The target is an RNase H type-1 domain-containing protein from Bdellovibrionales.

Target sequence: MVAYTDGASRGNPGPASIGVVIKDSQGEIVYEYARALGNQTNNYAEYSAVKKALELAVANHVTELILRSDSELMIKQMKGEYKVKSESIKQLYRDCDELRKKIKNILFEHVRREHNKRADELANLALDI

Starting nanobody, numbered sequentially along the chain: QVQLVETGGGLVQPGGSLRLSCTASGFTVSDYWMNWVRQAPGKGLEWLSGILPRSGTTYYADSVKGRFTISRDNAKNTLYLQMNSLQPDDTAVYFCAKSDDLQFMRVGFREDEFYWGQGTQVTVSS

Predicted structure:
């Protein structure tokens, strides 16, 4: 399974949202999700999108997951390459870390924005609700 | 209390058409992500179509795109599904569904909950 996540905000902080796309091993989209978050930082939105993707993977008994995002900072933090210092982000990071432990094999990958377009579209659609 | 009531189901021949209605009470349909979902015999739920709050932008699953049309009448607080070119594999119970979150799913993937109506049976058979 492959998950694509995006957190969006109009300002930092500002009106924020998430978008999530789940694809099967054949590259077919099996789930798409978006939600408004209210007024949040961009990094809060990015982590909220990752948390939602992990929750979906666990609930669907996914054992092999690649999680992709265009947030290089968040990806490096999830890989343990950078530290998480913000208290609000620390809780989201812990939640994600607990969820990832329930998935047998998981990889976090940074992708360029042009390769994360559908998750970005979903996040932007959620800002209209 | 929130209530969704689907009507308009029935028996139709292949290639035929039906129009489903969903009357809502307890909330305003134009304020929510409103959807049609179906469940074929022995299968999981399949999302078919949705309409955004306020703007009314519509979305369709590939399996029904070009054949089905979602719409709403805000004055009657009612959601519609016009179904054309019906095939035997469109046979299912059809549900009107309300959601706070924007979500689209394929059969077999579990997701966050919709609020459901009771459903209306559509049968496509010779």
């Amino acid at each position: 399974m492959v998950a694509y996540t995006d957190g969006a905000s109009r300002g930092n902080p500002g009106p924020a949202s998430i978008g999530v796309v789940i694809k099967d091993s054949q590259g077919e989209i099996v789930y798409e999700y978006a939600r408004a978050l209210g007024n949040q930082t961009n990094n809060y939105a990015e982590y909220s999108a990752v948390k939602k993707a992990l929750e979906l993977a666990v609930a669907n008994h996914v054992t092999e997951l690649i999680l992709r995002s265009d947030s290089e900072l968040m990806i490096k933090q999830m890989k343990g390459e950078y530290k998480v210092k913000s208290e609000s982000i620390k809780q989201l990071y812990r939640d994600c870390d607990e969820l990832r432990k329930k998935i047998k094999n998981i990889l976090f990958e940074h992708v360029r924005r042009e390769h994360n377009k559908r998750a970005d579209e979903l996040a932007n659609l959620a800002l209209d609700i | 209390q929130v209530q969704l009531v689907e009507t308009g189901g029935g028996l139709v021949q292949p290639g035929g058409s039906l129009r489903l209605s969903c009357t809502a009470s307890g909330f305003t349909v134009s304020d929510y992500w409103m959807n049609w979902v179906r469940q074929a015999p022995g299968k999981g739920l399949e999302w078919l179509s949705g309409i955004l709050p306020r703007s009314g932008t519509t979305y369709y699953a590939d399996s029904v795109k070009g054949r089905f049309t979602i719409s709403r009448d805000n004055a009657k607080n009612t959601l519609y599904l016009q179904m054309n070119s019906l095939q035997p594999d469109d046979t299912a119970v059809y549900f009107c569904a309300k959601s706070d979150d924007l979500q689209f799913m394929r059969v077999g993937f579990r997701e966050d909950e919709f609020y459901w109506g009771q459903g209306t049976q559509v049968t496509v058979s010779s």

Every structure and effect described here is predicted, and none rests on a measurement.

The first step makes the replacement Phe109→Gln in the binder's CDR3, and the result is expected to be a weaker binder than the starting design. Phe109 rests against the target's Ile22, Val30, Tyr31, Leu56 and Asn60. The variant cannot be placed reliably, but a polar amide is probably a poor substitute for an aromatic ring in this largely hydrophobic patch. The start remains the incumbent, the best design so far.

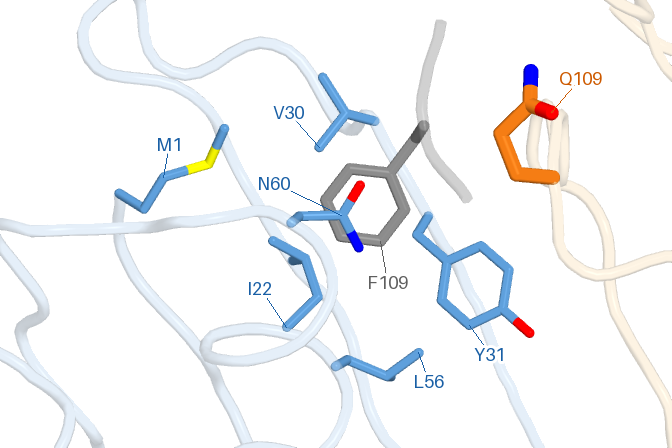
Phe109→Gln overlaid on the earlier pose near Ile22, Val30, Tyr31 and Leu56, with the old side chain gray, the new one orange and target residues blue. Only one of the repeated predictions is pictured each time, with dashes for its possible hydrogen bonds; the text counts only contacts that most of the models share.

Leu102→Pro, also in CDR3, is expected to give a much weaker binder and is dropped. Leu102 touches the target's Ala34 and Leu125, and its backbone hydrogen-bonds to that of Ala34. Proline lacks an amide hydrogen and restricts the backbone, so it may disrupt this pairing, though there is no dependable pose to confirm it.

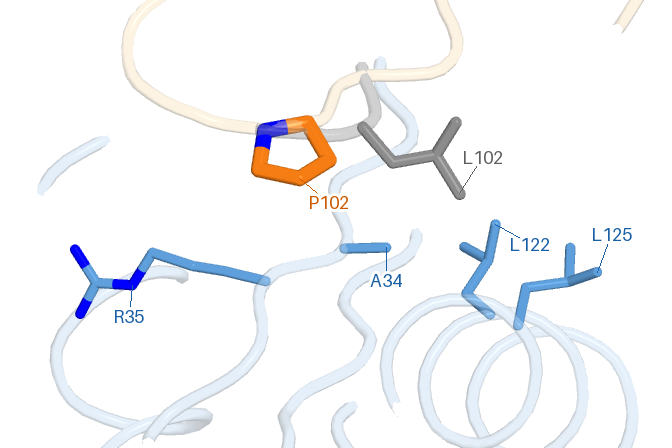
Leu102→Pro beside target residues Ala34, Arg35, Leu122 and Leu125.

With Glu111→Thr in CDR3, the nanobody is expected to be a stronger binder, and it becomes the incumbent. Both side chains lie against the target's Tyr31, so the contacts alone do not explain the gain. A short, neutral side chain may be easier to accommodate beside that ring than a flexible, charged one.

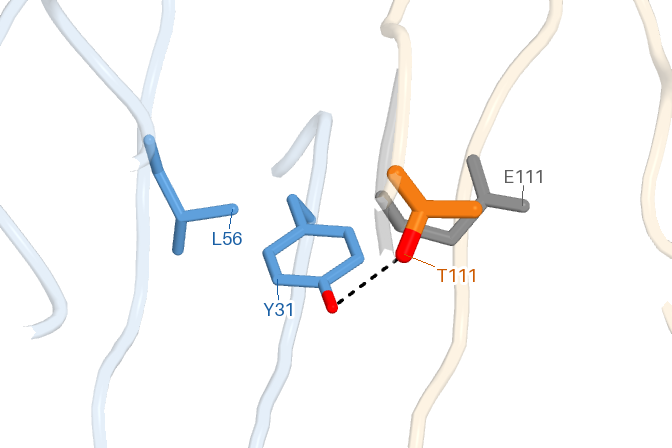
Glu111→Thr with the target's Tyr31 and Leu56.

The next step, Leu102→Ile, yields what is expected to be a stronger binder and is carried forward. Isoleucine preserves the backbone hydrogen bond to the target's Ala34 and the packing against Ala34 and Leu125, while also reaching Ile129. The two side chains are isomers, so the benefit probably comes from a shape that covers more of this nonpolar surface.

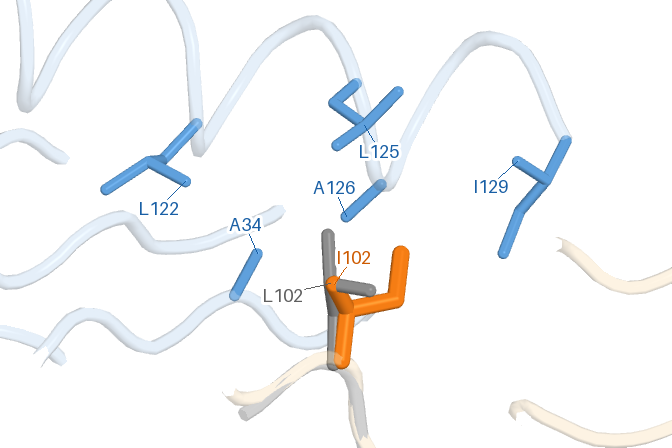
Leu102→Ile among target residues Ala34, Leu122, Leu125, Ala126 and Ile129.

Phe104→Lys in CDR3 is expected to make a far weaker binder, so the incumbent stands. The backbone hydrogen bond to the target's Glu32 survives, and packing against that residue gives way to a salt bridge. However, the lysine also brings its positive charge close to the target's Arg118. That repulsion and the loss of the ring plausibly outweigh the new ion pair.

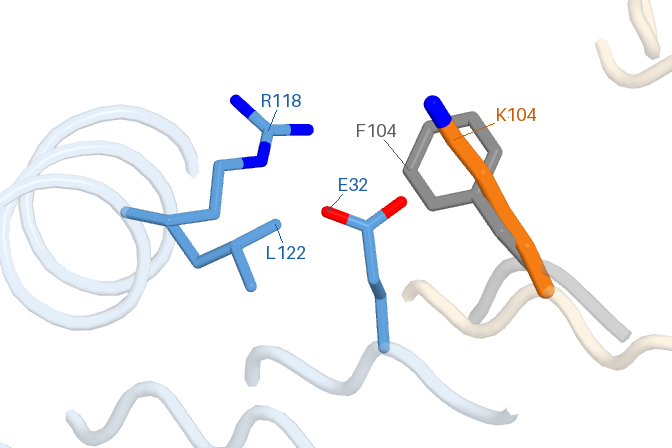
Phe104→Lys near the target's Glu32, Arg118 and Leu122.

After Gln103→Ile in CDR3, a stronger binder is expected, and this variant takes over as incumbent. Glutamine touches the target's Tyr31 and hydrogen-bonds to it. Isoleucine gives up that bond but lies against both Tyr31 and Tyr33, while the binder's Thr111 gains its own hydrogen bond to Tyr31. The design thus seems to add hydrophobic contact without depriving the tyrosine of a polar partner.

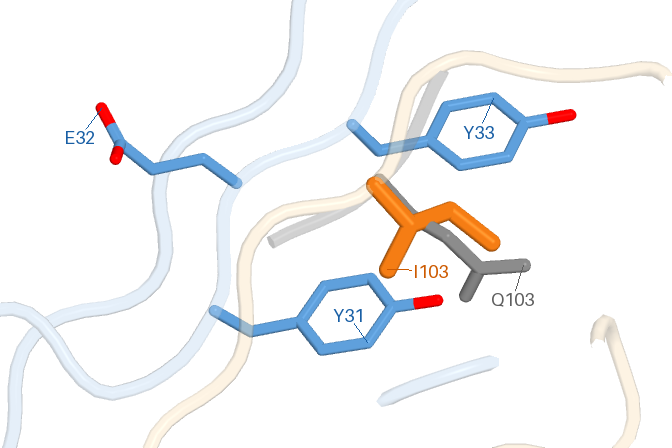
Gln103→Ile alongside target residues Tyr31, Glu32 and Tyr33.

Arg110→Asp in CDR3 leaves the expected binding strength essentially unchanged, and the incumbent keeps its arginine. Either residue hydrogen-bonds to the target's Asn60 through the backbone. A contact that does not need the binder's side chain would explain why even reversing the charge matters so little.

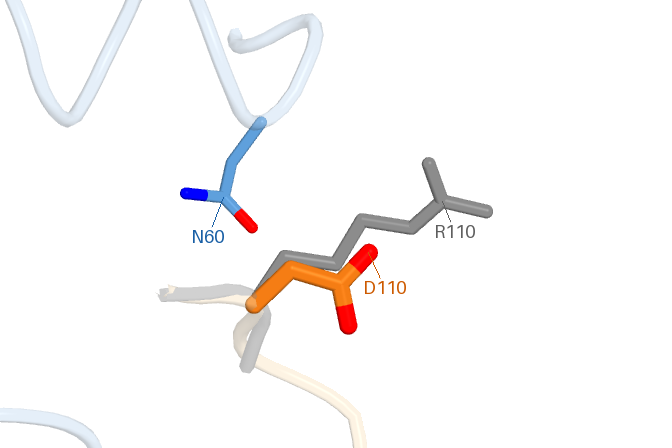
Arg110→Asp next to the target's Asn60.

In CDR2, Tyr59→Trp is expected to produce a weaker binder and is set aside. Tyrosine only grazes the target's Leu125, whereas the larger tryptophan settles against it. The contacts offer no reason for the decline, and they show that added packing does not guarantee a better design.

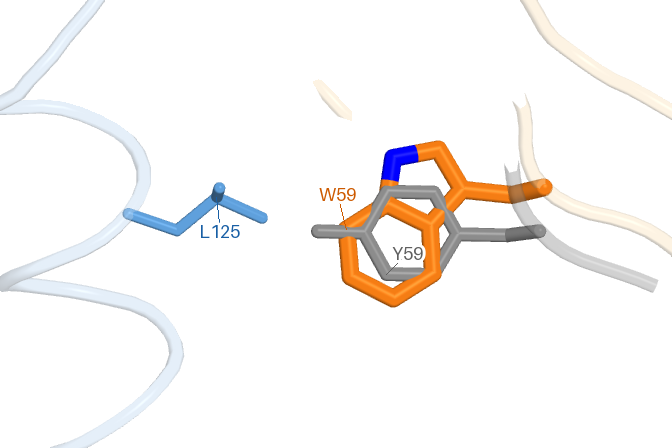
Tyr59→Trp with target residue Leu125.

Back in CDR3, the Asp101→Leu variant is expected to be a much weaker binder and is discarded. In the incumbent, Asp101 hydrogen-bonds to the target's Tyr33 and sits against Tyr33 and Arg35. Leucine has a similar branched outline but cannot form side-chain hydrogen bonds. Losing that bond is a likely cause, although the variant's pose is too uncertain to inspect.

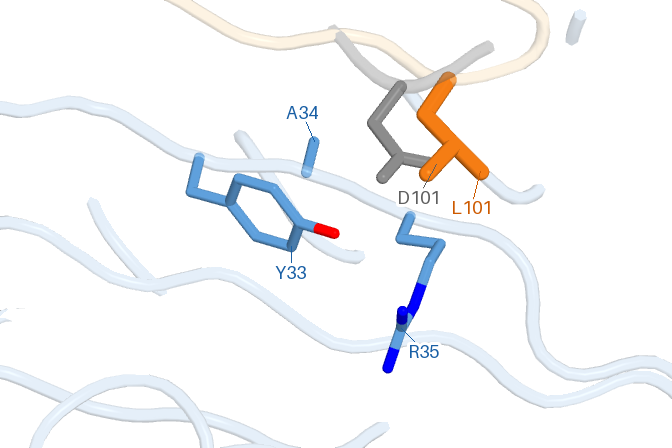
Asp101→Leu beside the target's Tyr33, Ala34 and Arg35.

Phe104→Tyr is expected to leave the nanobody a far weaker binder, and phenylalanine stays. In the current incumbent, Phe104 pairs its backbone with the target's Glu32 and contacts both Glu32 and Leu122. No trustworthy pose emerges for tyrosine. Since it differs by only a hydroxyl, the site may tolerate a polar tip poorly, a reading that also fits the lysine result.

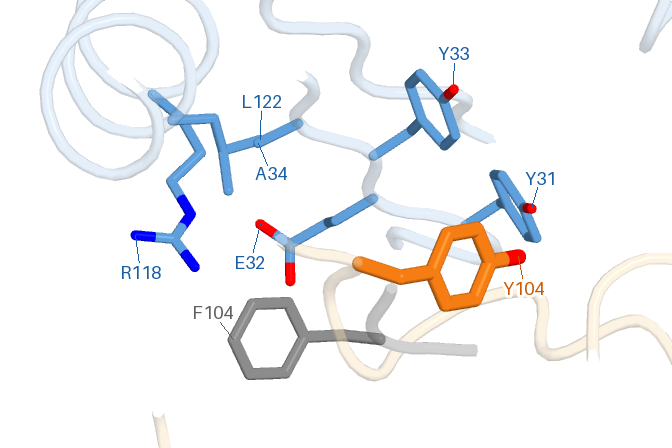
Phe104→Tyr overlaid on the earlier pose, with target residues including Glu32, Arg118 and Leu122.

From Pro53→Met in CDR2, a much weaker binder is expected, and the replacement is not kept. Proline rests on the target's Ile129, while methionine finds no lasting contact with the target. A new hydrogen bond from the binder's Arg110 to the target's His61 evidently does not compensate. The rigid proline ring may both supply packing and hold its loop in shape.

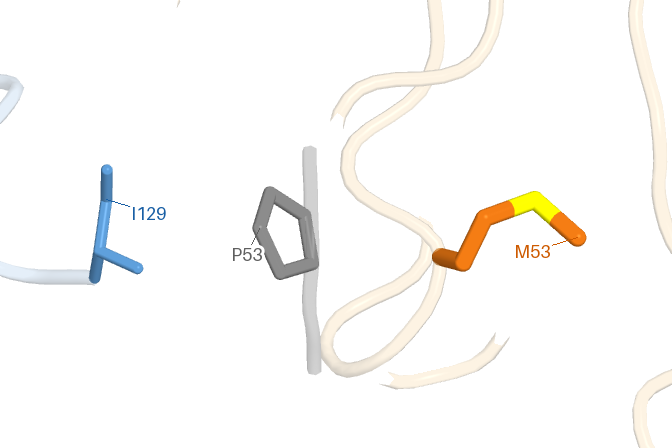
Pro53→Met near the target's Ile129.

The following step tries Phe109→Gln on the current incumbent, and again the variant is expected to be a weaker binder. Phenylalanine contacts the target's Met1, Ile22, Val30, Tyr31, Leu56 and Asn60, none of which glutamine holds consistently. The binder's Arg110 also loses its backbone bond to Asn60, and Thr111 loses both its bond and its packing with Tyr31. Phe109, which is retained, therefore appears to anchor this whole stretch of CDR3.

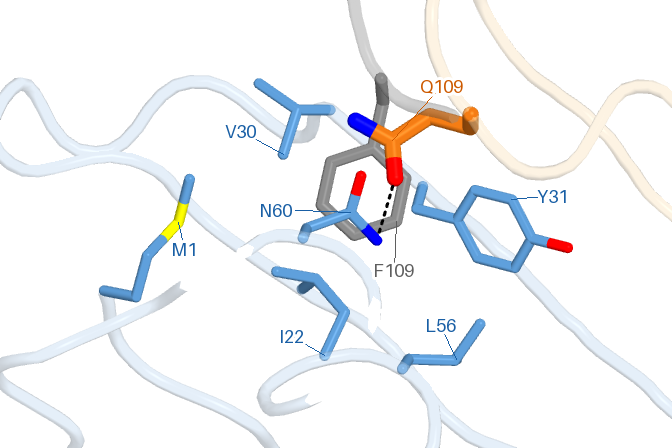
Phe109→Gln amid target residues Met1, Ile22, Val30, Tyr31, Leu56 and Asn60.

Asp101→Glu gives a design expected to be a much weaker binder, leaving the incumbent in place. Glutamate still lies against the target's Tyr33 and Arg35, but the hydrogen bond to Tyr33 disappears. The charge is the same, so the extra methylene probably moves the carboxylate out of position. Together with the leucine result, this suggests a need for a precisely placed polar group.

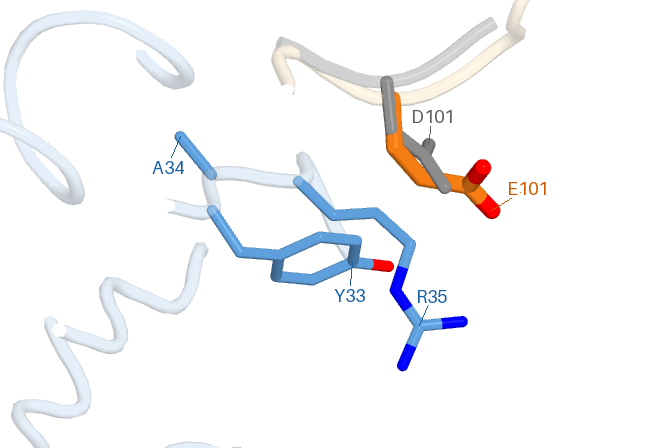
Asp101→Glu with the target's Tyr33, Ala34 and Arg35.

With Ile103→Phe, the expectation is a far weaker binder, so isoleucine remains. Both residues contact the target's Tyr31 and Tyr33, although the binder's neighbouring Phe104 now loses touch with the target's Leu122. That small difference does not readily account for so large a drop. The bulkier ring may simply fit the two tyrosines less comfortably.

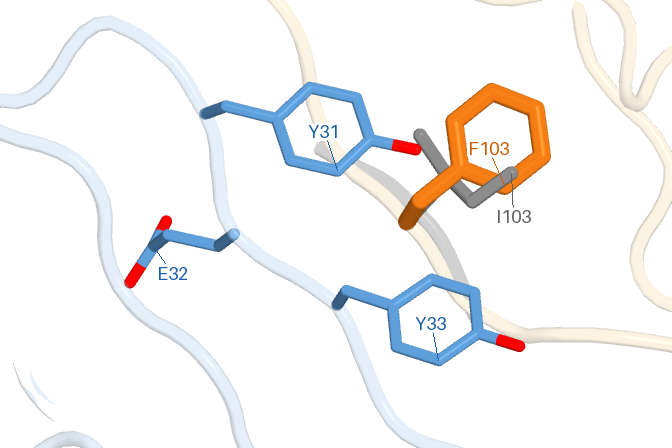
Ile103→Phe alongside target residues Tyr31, Glu32 and Tyr33.

Asp101→Asn and Met105→Phe enter CDR3 in a single step, and the resulting design is expected to be a stronger binder, making it the incumbent. Asparagine, about as long as aspartate, keeps the hydrogen bond to the target's Tyr33 and the packing with Tyr33 and Arg35. Phe105 lies against the target's Tyr31 as methionine does, perhaps with a better fit between rings. Elsewhere, the binder's Glu113 gains contact with Tyr33, and Phe104 parts from the target's Leu122, so that contact seems dispensable. Neither replacement is tested alone, so the gain cannot be assigned to either one.

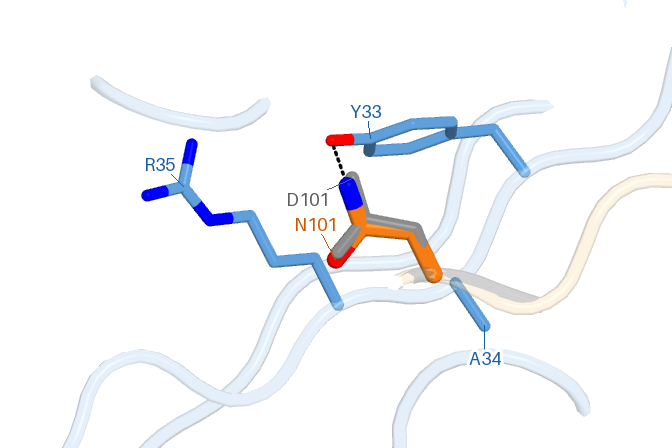
Asp101→Asn beside target residues Tyr33, Ala34 and Arg35.

The best design overall carries Asp101→Asn, Leu102→Ile, Gln103→Ile, Met105→Phe and Glu111→Thr. It is expected to be a much stronger binder than the start, and its interface is predicted with confidence.

Final sequence: QVQLVETGGGLVQPGGSLRLSCTASGFTVSDYWMNWVRQAPGKGLEWLSGILPRSGTTYYADSVKGRFTISRDNAKNTLYLQMNSLQPDDTAVYFCAKSDNIIFFRVGFRTDEFYWGQGTQVTVSS

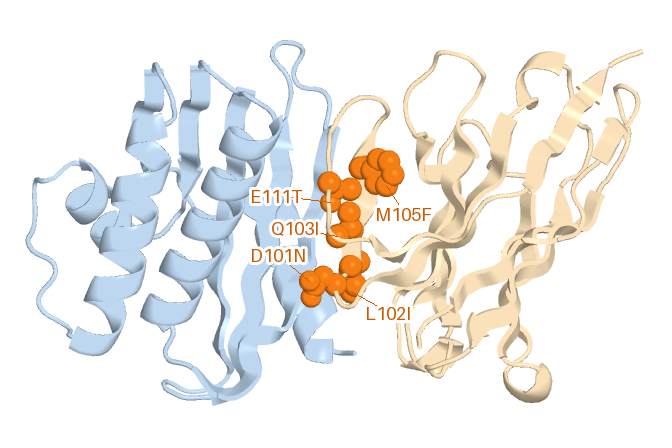
The final complex, with the target pale blue, the binder pale orange and side chains that differ from the start shown as orange spheres.

Against this target, the predictions favor a CDR3 that runs along the strand from Val30 to Ala34, with binder positions 102, 104 and 106 bonding backbone to backbone with Ala34, Glu32 and Val30, respectively. Around this pairing they favor nonpolar side chains of the appropriate shape: isoleucine at 102 toward the target's Leu125 and Ile129, isoleucine at 103 against Tyr31 and Tyr33, and phenylalanine at 104. The binder's Phe109, in the patch around Ile22 and Leu56, and Pro53, against Ile129, appear to secure the two ends.

Where side chains hydrogen-bond to the target's tyrosines, short polar residues fare best: aspartate or asparagine at 101 for Tyr33, and threonine at 111 for Tyr31. Asn101 and Phe105 are supported only as a pair. In the final model, the binder's Arg106 and Glu113 also form salt bridges with the target's Glu28 and Lys52, respectively, though no step tests them, and position 110 accepts either charge.

The predictions disfavor proline at 102, leucine or the longer glutamate at 101, a charged or hydroxyl-bearing tip at 104, glutamine at 109, methionine at 53, and the extra bulk of phenylalanine at 103 or tryptophan at 59. On this surface, side-chain shape and well-placed hydrogen bonds appear to count for more than added size or charge.